# A nanobody against an EthD family reductase

A helical methionine, with three more methionines in nearby loops, marked the binding site on this target, an EthD family reductase from a Deltaproteobacteria bacterium. Every structure and every judgment of binding described here came from computation, and none from experiment.

Target sequence: MATHRLIVFTEPMPGREDEYNKWYDEVHLKEVLEVDGFVAAQRFELSETQAAVGGEPAEPPSRFMAIYEIEADDAQKVLDGLGASAGTMNMSDAMNMAEAKAFAFTAIGPRVLST

Starting nanobody (VHH) sequence: EVQLQASGGGLVQAGGSLRLSCAASGRTISTAIMAWFRQAPGKEREFVTAIIGKYDATSYTDSVKGRFTISRDNAKNTVYLEMNSLKPEDTAVYYCATLPGLSWFGYFRPEYAEYWGQGTQVTVSS

The two are predicted to dock like this:
Amino acid sequence: MATHRLIVFTEPMPGREDEYNKWYDEVHLKEVLEVDGFVAAQRFELSETQAAVGGEPAEPPSRFMAIYEIEADDAQKVLDGLGASAGTMNMSDAMNMAEAKAFAFTAIGPRVLST
Amino acid sequence: EVQLQASGGGLVQAGGSLRLSCAASGRTISTAIMAWFRQAPGKEREFVTAIIGKYDATSYTDSVKGRFTISRDNAKNTVYLEMNSLKPEDTAVYYCATLPGLSWFGYFRPEYAEYWGQGTQVTVSS
């Protein structure tokens, strides 16, 4: 099997951040993990600390991000399955759907650890 | 220009069957997200079913699971909806639509459809 990551950038609707976070943490992660090929998930918030490289920092893609871990021979089959499941998931109006972005990445090398 | 032509509606008694077709032109649908929505009188257009991506993954609203089947014939560039065990509450105008890739986040909502077919009336008498 090959290793993939689905990187999802989202924003809450204005004034609905607490509702958005509660739904994501308590409902949405679990429903995504029920889709075949998803094995783990973790949510992140943009850190106040950022690396600065020779100028103005790039605009961050969003304030919130989730990383989903996928193990599959064919990531497209997993993503097609996610698409099919998302139509019947318990979705929240507190997420700003217009700002949502998602990208799939496939591992091209082993995990390298510190020595 | 993308065009979607839905057909196959009609009048049928409860327990009967119908097959709807949605023929597409101007775009290959073999890897697209294609969906059926329906609108009963006085109600908002609601999601019924979708067929997603290269592997024809499917999604169904709970009220039609086990009774409706979506399929795709890539050679004819056409999506089908086979409706069995029809009930009076299935009475609606049925619309086919294309949806964008962002549908991964559960956006099977009418406001996100890219293109709409004209509706075809399905009437189920008791």

Residues are numbered sequentially along each chain, without an antibody numbering scheme.

That methionine was Met97. In the starting model, the binder's CDR3 loop lay against it and against target Val8, Met95 and Ala100, while binder Arg109 formed a salt bridge with target Asp93. The CDR2 loop ran along the target from Asp74 to Ala84, a largely helical stretch. Each design was made from the best sequence so far, called the parent sequence, and compared with it.

## The Ala84 edge and the hydrophobic patch

Changing binder Lys54 to His, Thr58 to Trp and Phe105 to Arg gave a far poorer predicted binder. No reliable placement on the target emerged. In the parent sequence, Lys54 had made a backbone hydrogen bond to target Asp80, Thr58 had grazed target Ala84, and Phe105 had rested on target Val8, Met95 and Ala100. A charge among those nonpolar side chains was plausibly costly, although the changes were not separated.

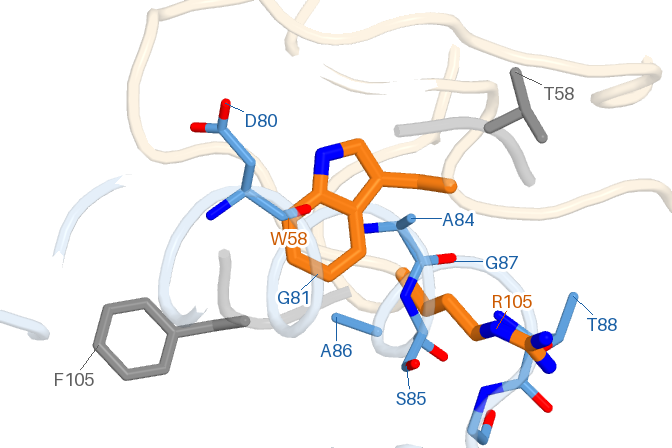
Phe105 to Arg and Thr58 to Trp, laid onto the parent's pose near target Asp80, Ala84 and Met89, with old side chains gray, new ones orange and target residues blue. The close-ups each come from a single predicted structure, whose polar contacts are dashed; the discussion ignores those that don't recur across predictions.

With binder Thr58 changed to Glu and Tyr112 to Phe, predicted affinity rose. Position 58 still only brushed target Ala84, and the ring at 112 stayed against target Met97 without its hydroxyl. These contacts did not explain the gain. Both changes were carried forward.

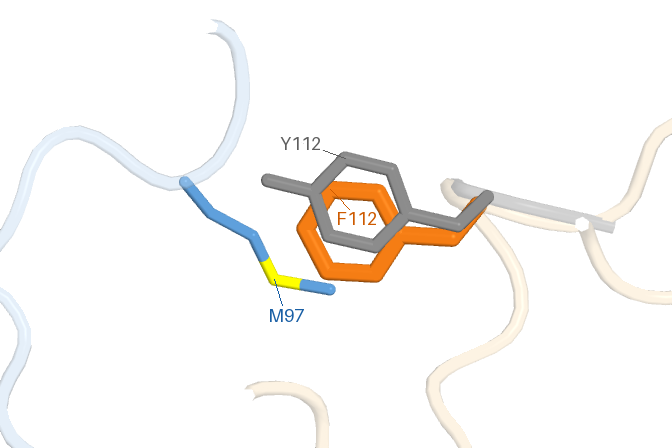
Tyr112 to Phe, beside target Met97.

The design changing binder Ser59 to Asp and Phe108 to Leu came out behind in the prediction. Ser59 had hydrogen bonded to the backbone of target Ala84, whereas Asp59 stayed against that residue but bonded to the backbone of Gly87. Position 108 moved its contact from target Gly87 to Ala86, and the salt bridge from binder Arg109 to target Asp93 disappeared. Losing that charge pair may have contributed, and neither change was kept.

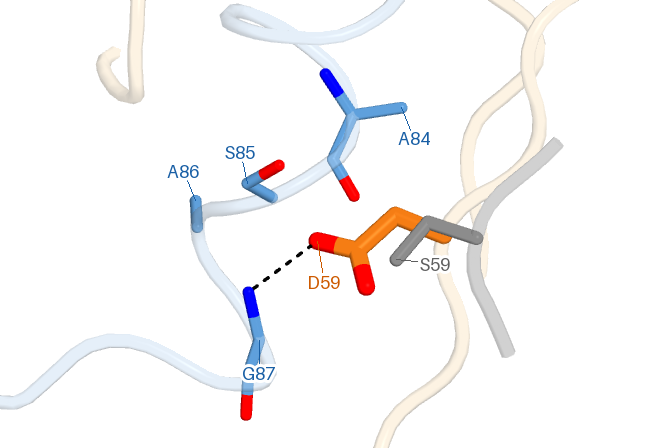
Ser59 to Asp, with target Ala84, Ser85, Ala86 and Gly87.

## CDR3 along the methionines

Changing binder Gly106 to Thr made predicted binding stronger. Glycine had lightly touched target Ala86, Met91 and Met97, and threonine skimmed only Met97. The new contacts appeared elsewhere: binder Leu102 settled against target Ala100 and Lys101, and binder Tyr107 reached target Met89. Threonine restricts the backbone more than glycine does, so it may have favored a loop shape that seated its neighbors better. Thr106 joined the parent sequence.

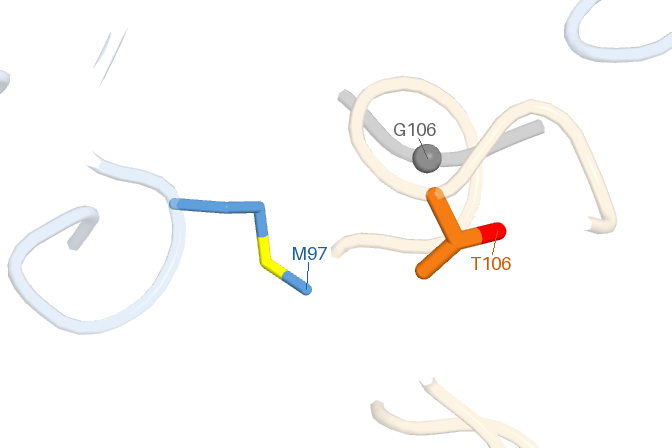
Gly106 to Thr, near target Met97.

Binder Leu102 to Trp, together with Tyr107 to Met, produced a poorer predicted binder. Leu102 had lain along target Ala100, Lys101 and Ala102, but the bulkier tryptophan found no lasting contact. Tyr107 had covered target Met89, Asn90 and Met91, while Met107 met Gly83 instead. Target Met97 also exchanged binder partners, losing Phe105 and Phe112 and gaining Thr106 and Arg109. Either change could have driven the decline, and both were dropped.

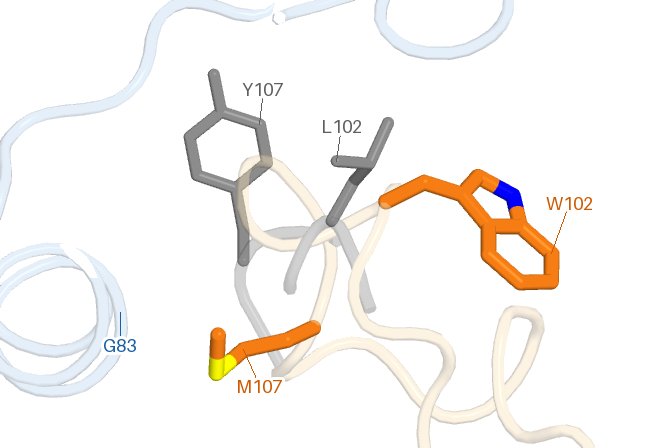
Tyr107 to Met and Leu102 to Trp near target Gly83, with the old binder laid onto the new pose.

When binder Ser103 was changed to Lys, predicted affinity fell sharply. Serine had hydrogen bonded to the backbone of target Gly83, but lysine held no stable contact and the binder shifted. Binder Ile52 left target Asp80, and binder Leu102 left target Ala100 and Lys101. New contacts through binder Trp104 and Phe105 did not compensate. A long, charged side chain probably could not fit where serine had approached the helix, and serine was retained.

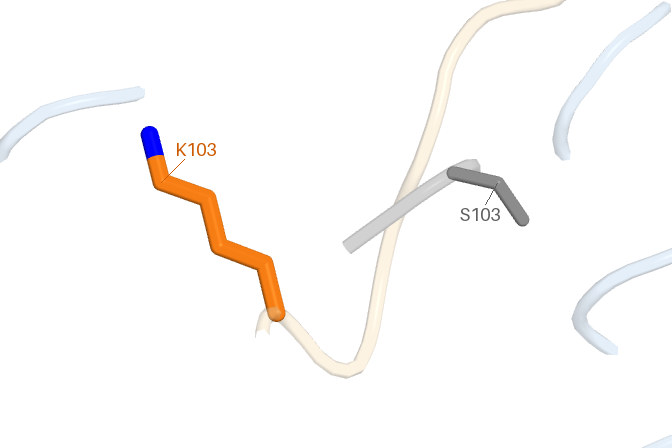
Ser103 to Lys, with the old binder laid onto the new pose and no target residue near enough to draw.

Changing binder Phe105 to Leu yielded a better predicted binder. The ring had reached target Val8, Thr10, His28, Met95, Met97 and Ala100, whereas leucine kept only Met95 and Ala100. Meanwhile binder Trp104 gained target Met89 and binder Tyr107 gained target Met97, though binder Phe108 lost target Ala84. A smaller side chain that remained hydrophobic may have let the surrounding loop fit better, even while touching less itself. Leu105 was carried forward.

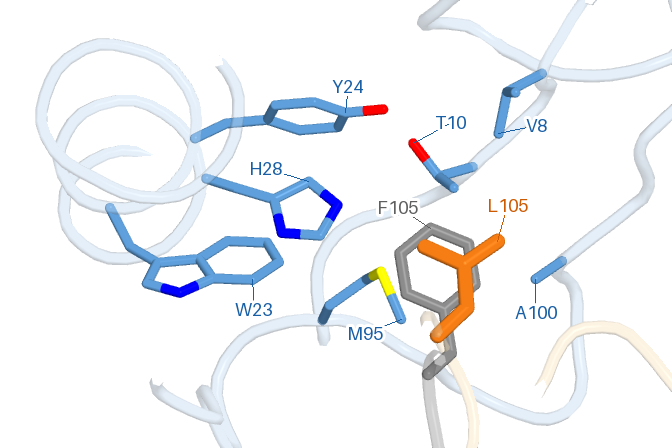
Phe105 to Leu, among target Val8, Thr10, His28, Met95 and Ala100.

## The Met97 contact and CDR1

Returning binder Phe112 to Tyr left predicted affinity about the same. Either ring lay against target Met97, and an added contact between binder Thr106 and that methionine brought no evident benefit. The hydroxyl seemed unimportant, which hinted that the earlier gain owed more to Glu58, although that change was never made alone. The parent sequence kept Phe112.

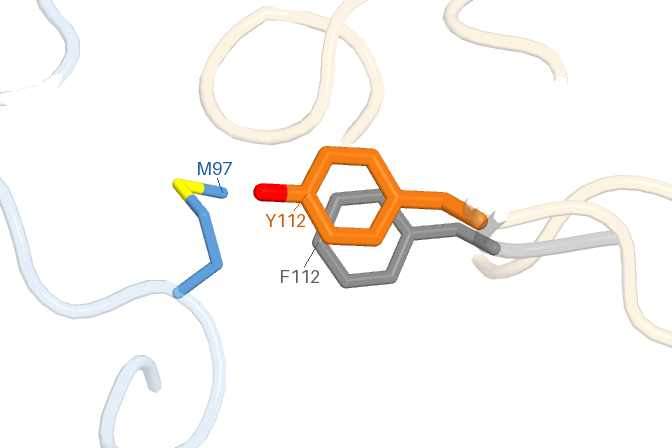
Phe112 to Tyr, beside target Met97.

The design changing binder Thr31 to Asn came out level in the prediction. Neither side chain at this CDR1 position made a persistent contact with the target, consistent with an exchange of small polar residues outside the interface. The change was not adopted from this design.

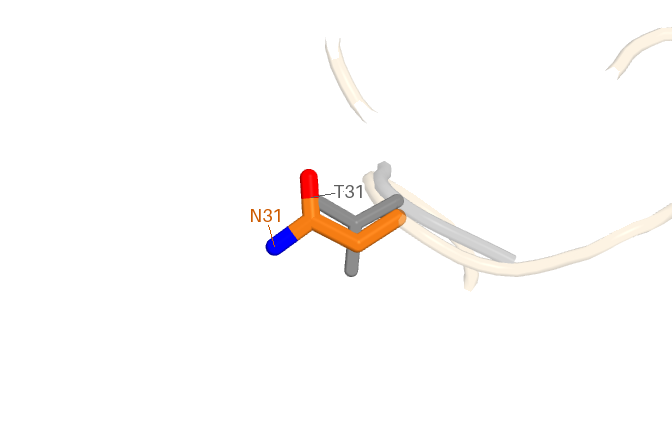
Thr31 to Asn, with no target residue close enough to appear.

## CDR2 and CDR3 across the site

With binder Ser59 changed to Arg and Leu102 to Trp, predicted binding was far weaker. The complex could not be modelled with confidence, so no new contacts could be read. Ser59 had bonded to the backbone of target Ala84, and Leu102 had fitted against target Ala100 through Ala102. Both replacements added considerable bulk and may have crowded these surfaces. Trp102 had now appeared in two unfavorable designs, though never alone. The parent sequence stood.

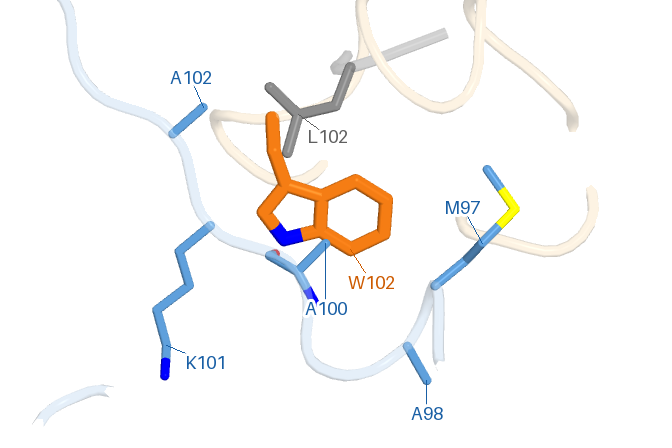
Leu102 to Trp, with target Met97, Ala98, Ala100, Lys101 and Ala102.

Changing binder Gly53 to Ala, Tyr55 to Phe and Leu105 to Thr put the design far behind in the prediction. Again, no dependable pose was found. Gly53 had sat just within reach of target Asp80, where a methyl group might crowd the helix. Phe55 lacked the hydroxyl that presumably bonded to target Asp74, and Thr105 brought a polar group to a position facing target Met95 and Ala100. Any of these could have mattered, and none was kept.

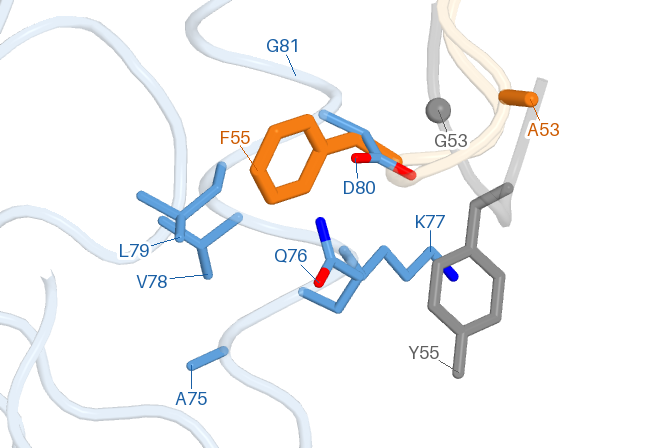
Tyr55 to Phe and Gly53 to Ala, laid onto the parent's pose near target Gln76, Lys77 and Asp80.

## CDR1 and the surface from Met89 to Met97

Changing binder Thr31 to Asn, Ile33 to Pro and Tyr107 to Glu raised predicted affinity. Neither CDR1 position engaged the target steadily, before or after. Glu107 kept tyrosine's contacts with target Met89 and Met91, gave up Met97, and added a hydrogen bond to the Met91 backbone. Binder Leu105 gained target Met91 and Met97, and binder Phe108 regained target Ala84. In exchange, binder Ser103 lost its bond to target Gly83, and binder Trp104 left target Met89 and Ala102.

Glutamate can lay its methylene groups against methionines while accepting a bond from a backbone amide, which may have suited this loop. Asn31 alone had been neutral, but an indirect effect of Pro33 could not be separated from that of Glu107. All three changes entered the parent sequence.

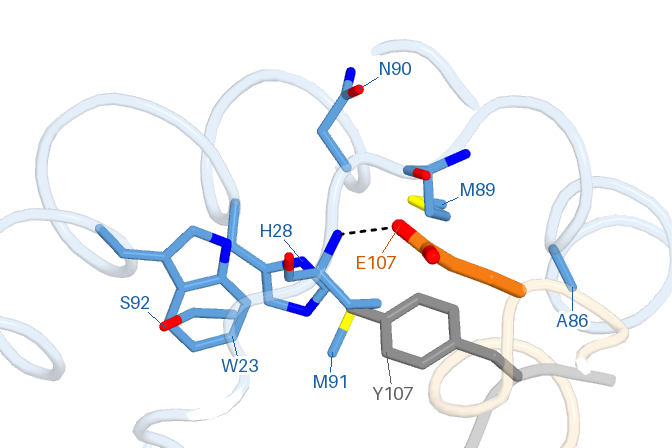
Tyr107 to Glu, with target Met89, Asn90, Met91 and Ser92.

In this background, changing binder Phe112 to Tyr again made no appreciable difference to predicted binding. Both rings rested on target Met97, suggesting that their shared aromatic surface supplied the contact. Phe112 stayed.

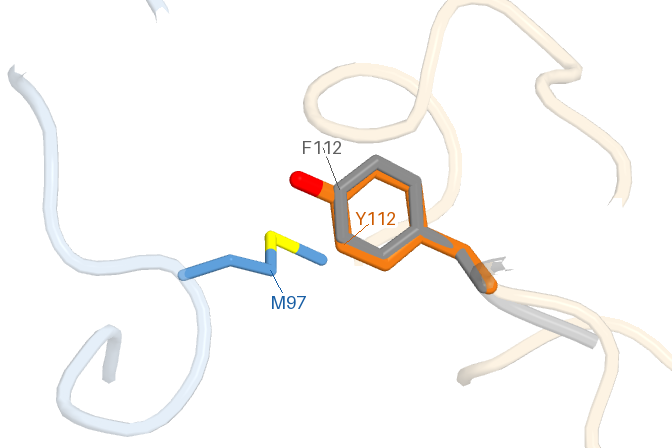
Phe112 to Tyr, shown with target Met97.

## Tyr55 at the Asp80 helix, with CDR3

Binder Tyr55 to Thr, Ser103 to Thr and Phe108 to Leu together made a poorer predicted binder. Thr55 stayed against target Gln76 and Lys77 and added a hydrogen bond to Asp80, but lost the one to Asp74. Thr103, like serine, only grazed target Gly83 and Ala86. Leu108 held target Ala86 and Gly87 but lost Ala84, while binder Trp104 gained target Val8. The shorter reach at 55 or 108 may have been responsible, and the changes were discarded.

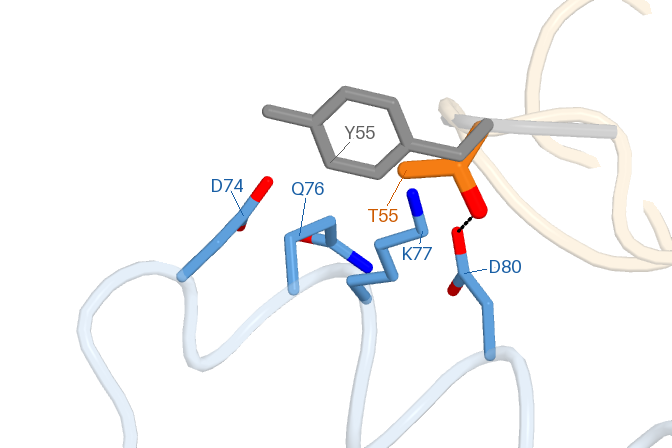
Tyr55 to Thr, with target Asp74, Gln76, Lys77 and Asp80.

After binder Tyr55 was changed to His, Leu102 to Val and Leu105 to Phe, predicted affinity fell steeply. His55 preserved the hydrogen bonds to target Asp74 and Asp80, but the shorter Val102 lost its hold on target Ala100 through Ala102. Phe105 reached target Val8, Thr10 and Ala100 while leaving Met91, and binder Glu107 lost target Met89. The contacts pointed more toward CDR3 than toward His55, without isolating a cause. None of the changes was kept.

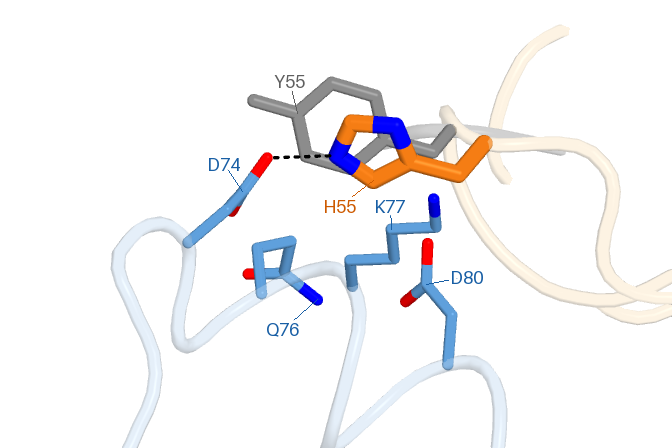
Tyr55 to His, with target Asp74, Gln76, Lys77 and Asp80.

## The whole interface

The best design carried Thr31 to Asn, Ile33 to Pro, Thr58 to Glu, Phe105 to Leu, Gly106 to Thr, Tyr107 to Glu and Tyr112 to Phe. It was a far better predicted binder than the start, with a confidently modelled interface.

Final sequence: EVQLQASGGGLVQAGGSLRLSCAASGRTISNAPMAWFRQAPGKEREFVTAIIGKYDAESYTDSVKGRFTISRDNAKNTVYLEMNSLKPEDTAVYYCATLPGLSWLTEFRPEFAEYWGQGTQVTVSS

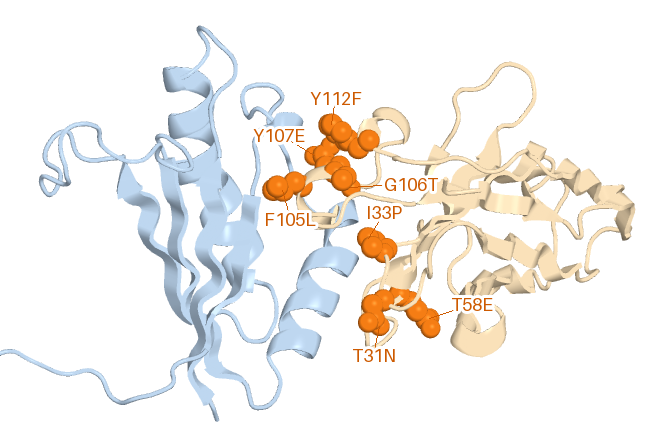
The whole final complex, with the target pale blue, the binder pale orange and side chains that differ from the start as orange spheres.

In CDR2, the predictions favored Ile52 and Ala57 against target Asp80, a tyrosine at 55 reaching target Asp74, and a small serine at 59 bonding to the backbone of target Ala84.

In CDR3, they favored leucine at 102 along target Ala100 through Ala102, leucine at 105 among the methionines, and threonine over glycine at 106. The last two preferences each rested on a single change. The favored interface also placed Trp104 on target Leu6 and Leu82, Glu107 at the backbone of target Met91, Phe108 over target Ala84 to Gly87, and Arg109 opposite target Asp93. Either Phe or Tyr served at 112 against target Met97.

The clearest thing to avoid in the predictions was lysine at binder position 103. With less certainty, because the changes came in groups, they also disfavored charged residues at 59, Trp or Val at 102, polar or charged residues at 105, Leu at 108, and replacing Tyr55.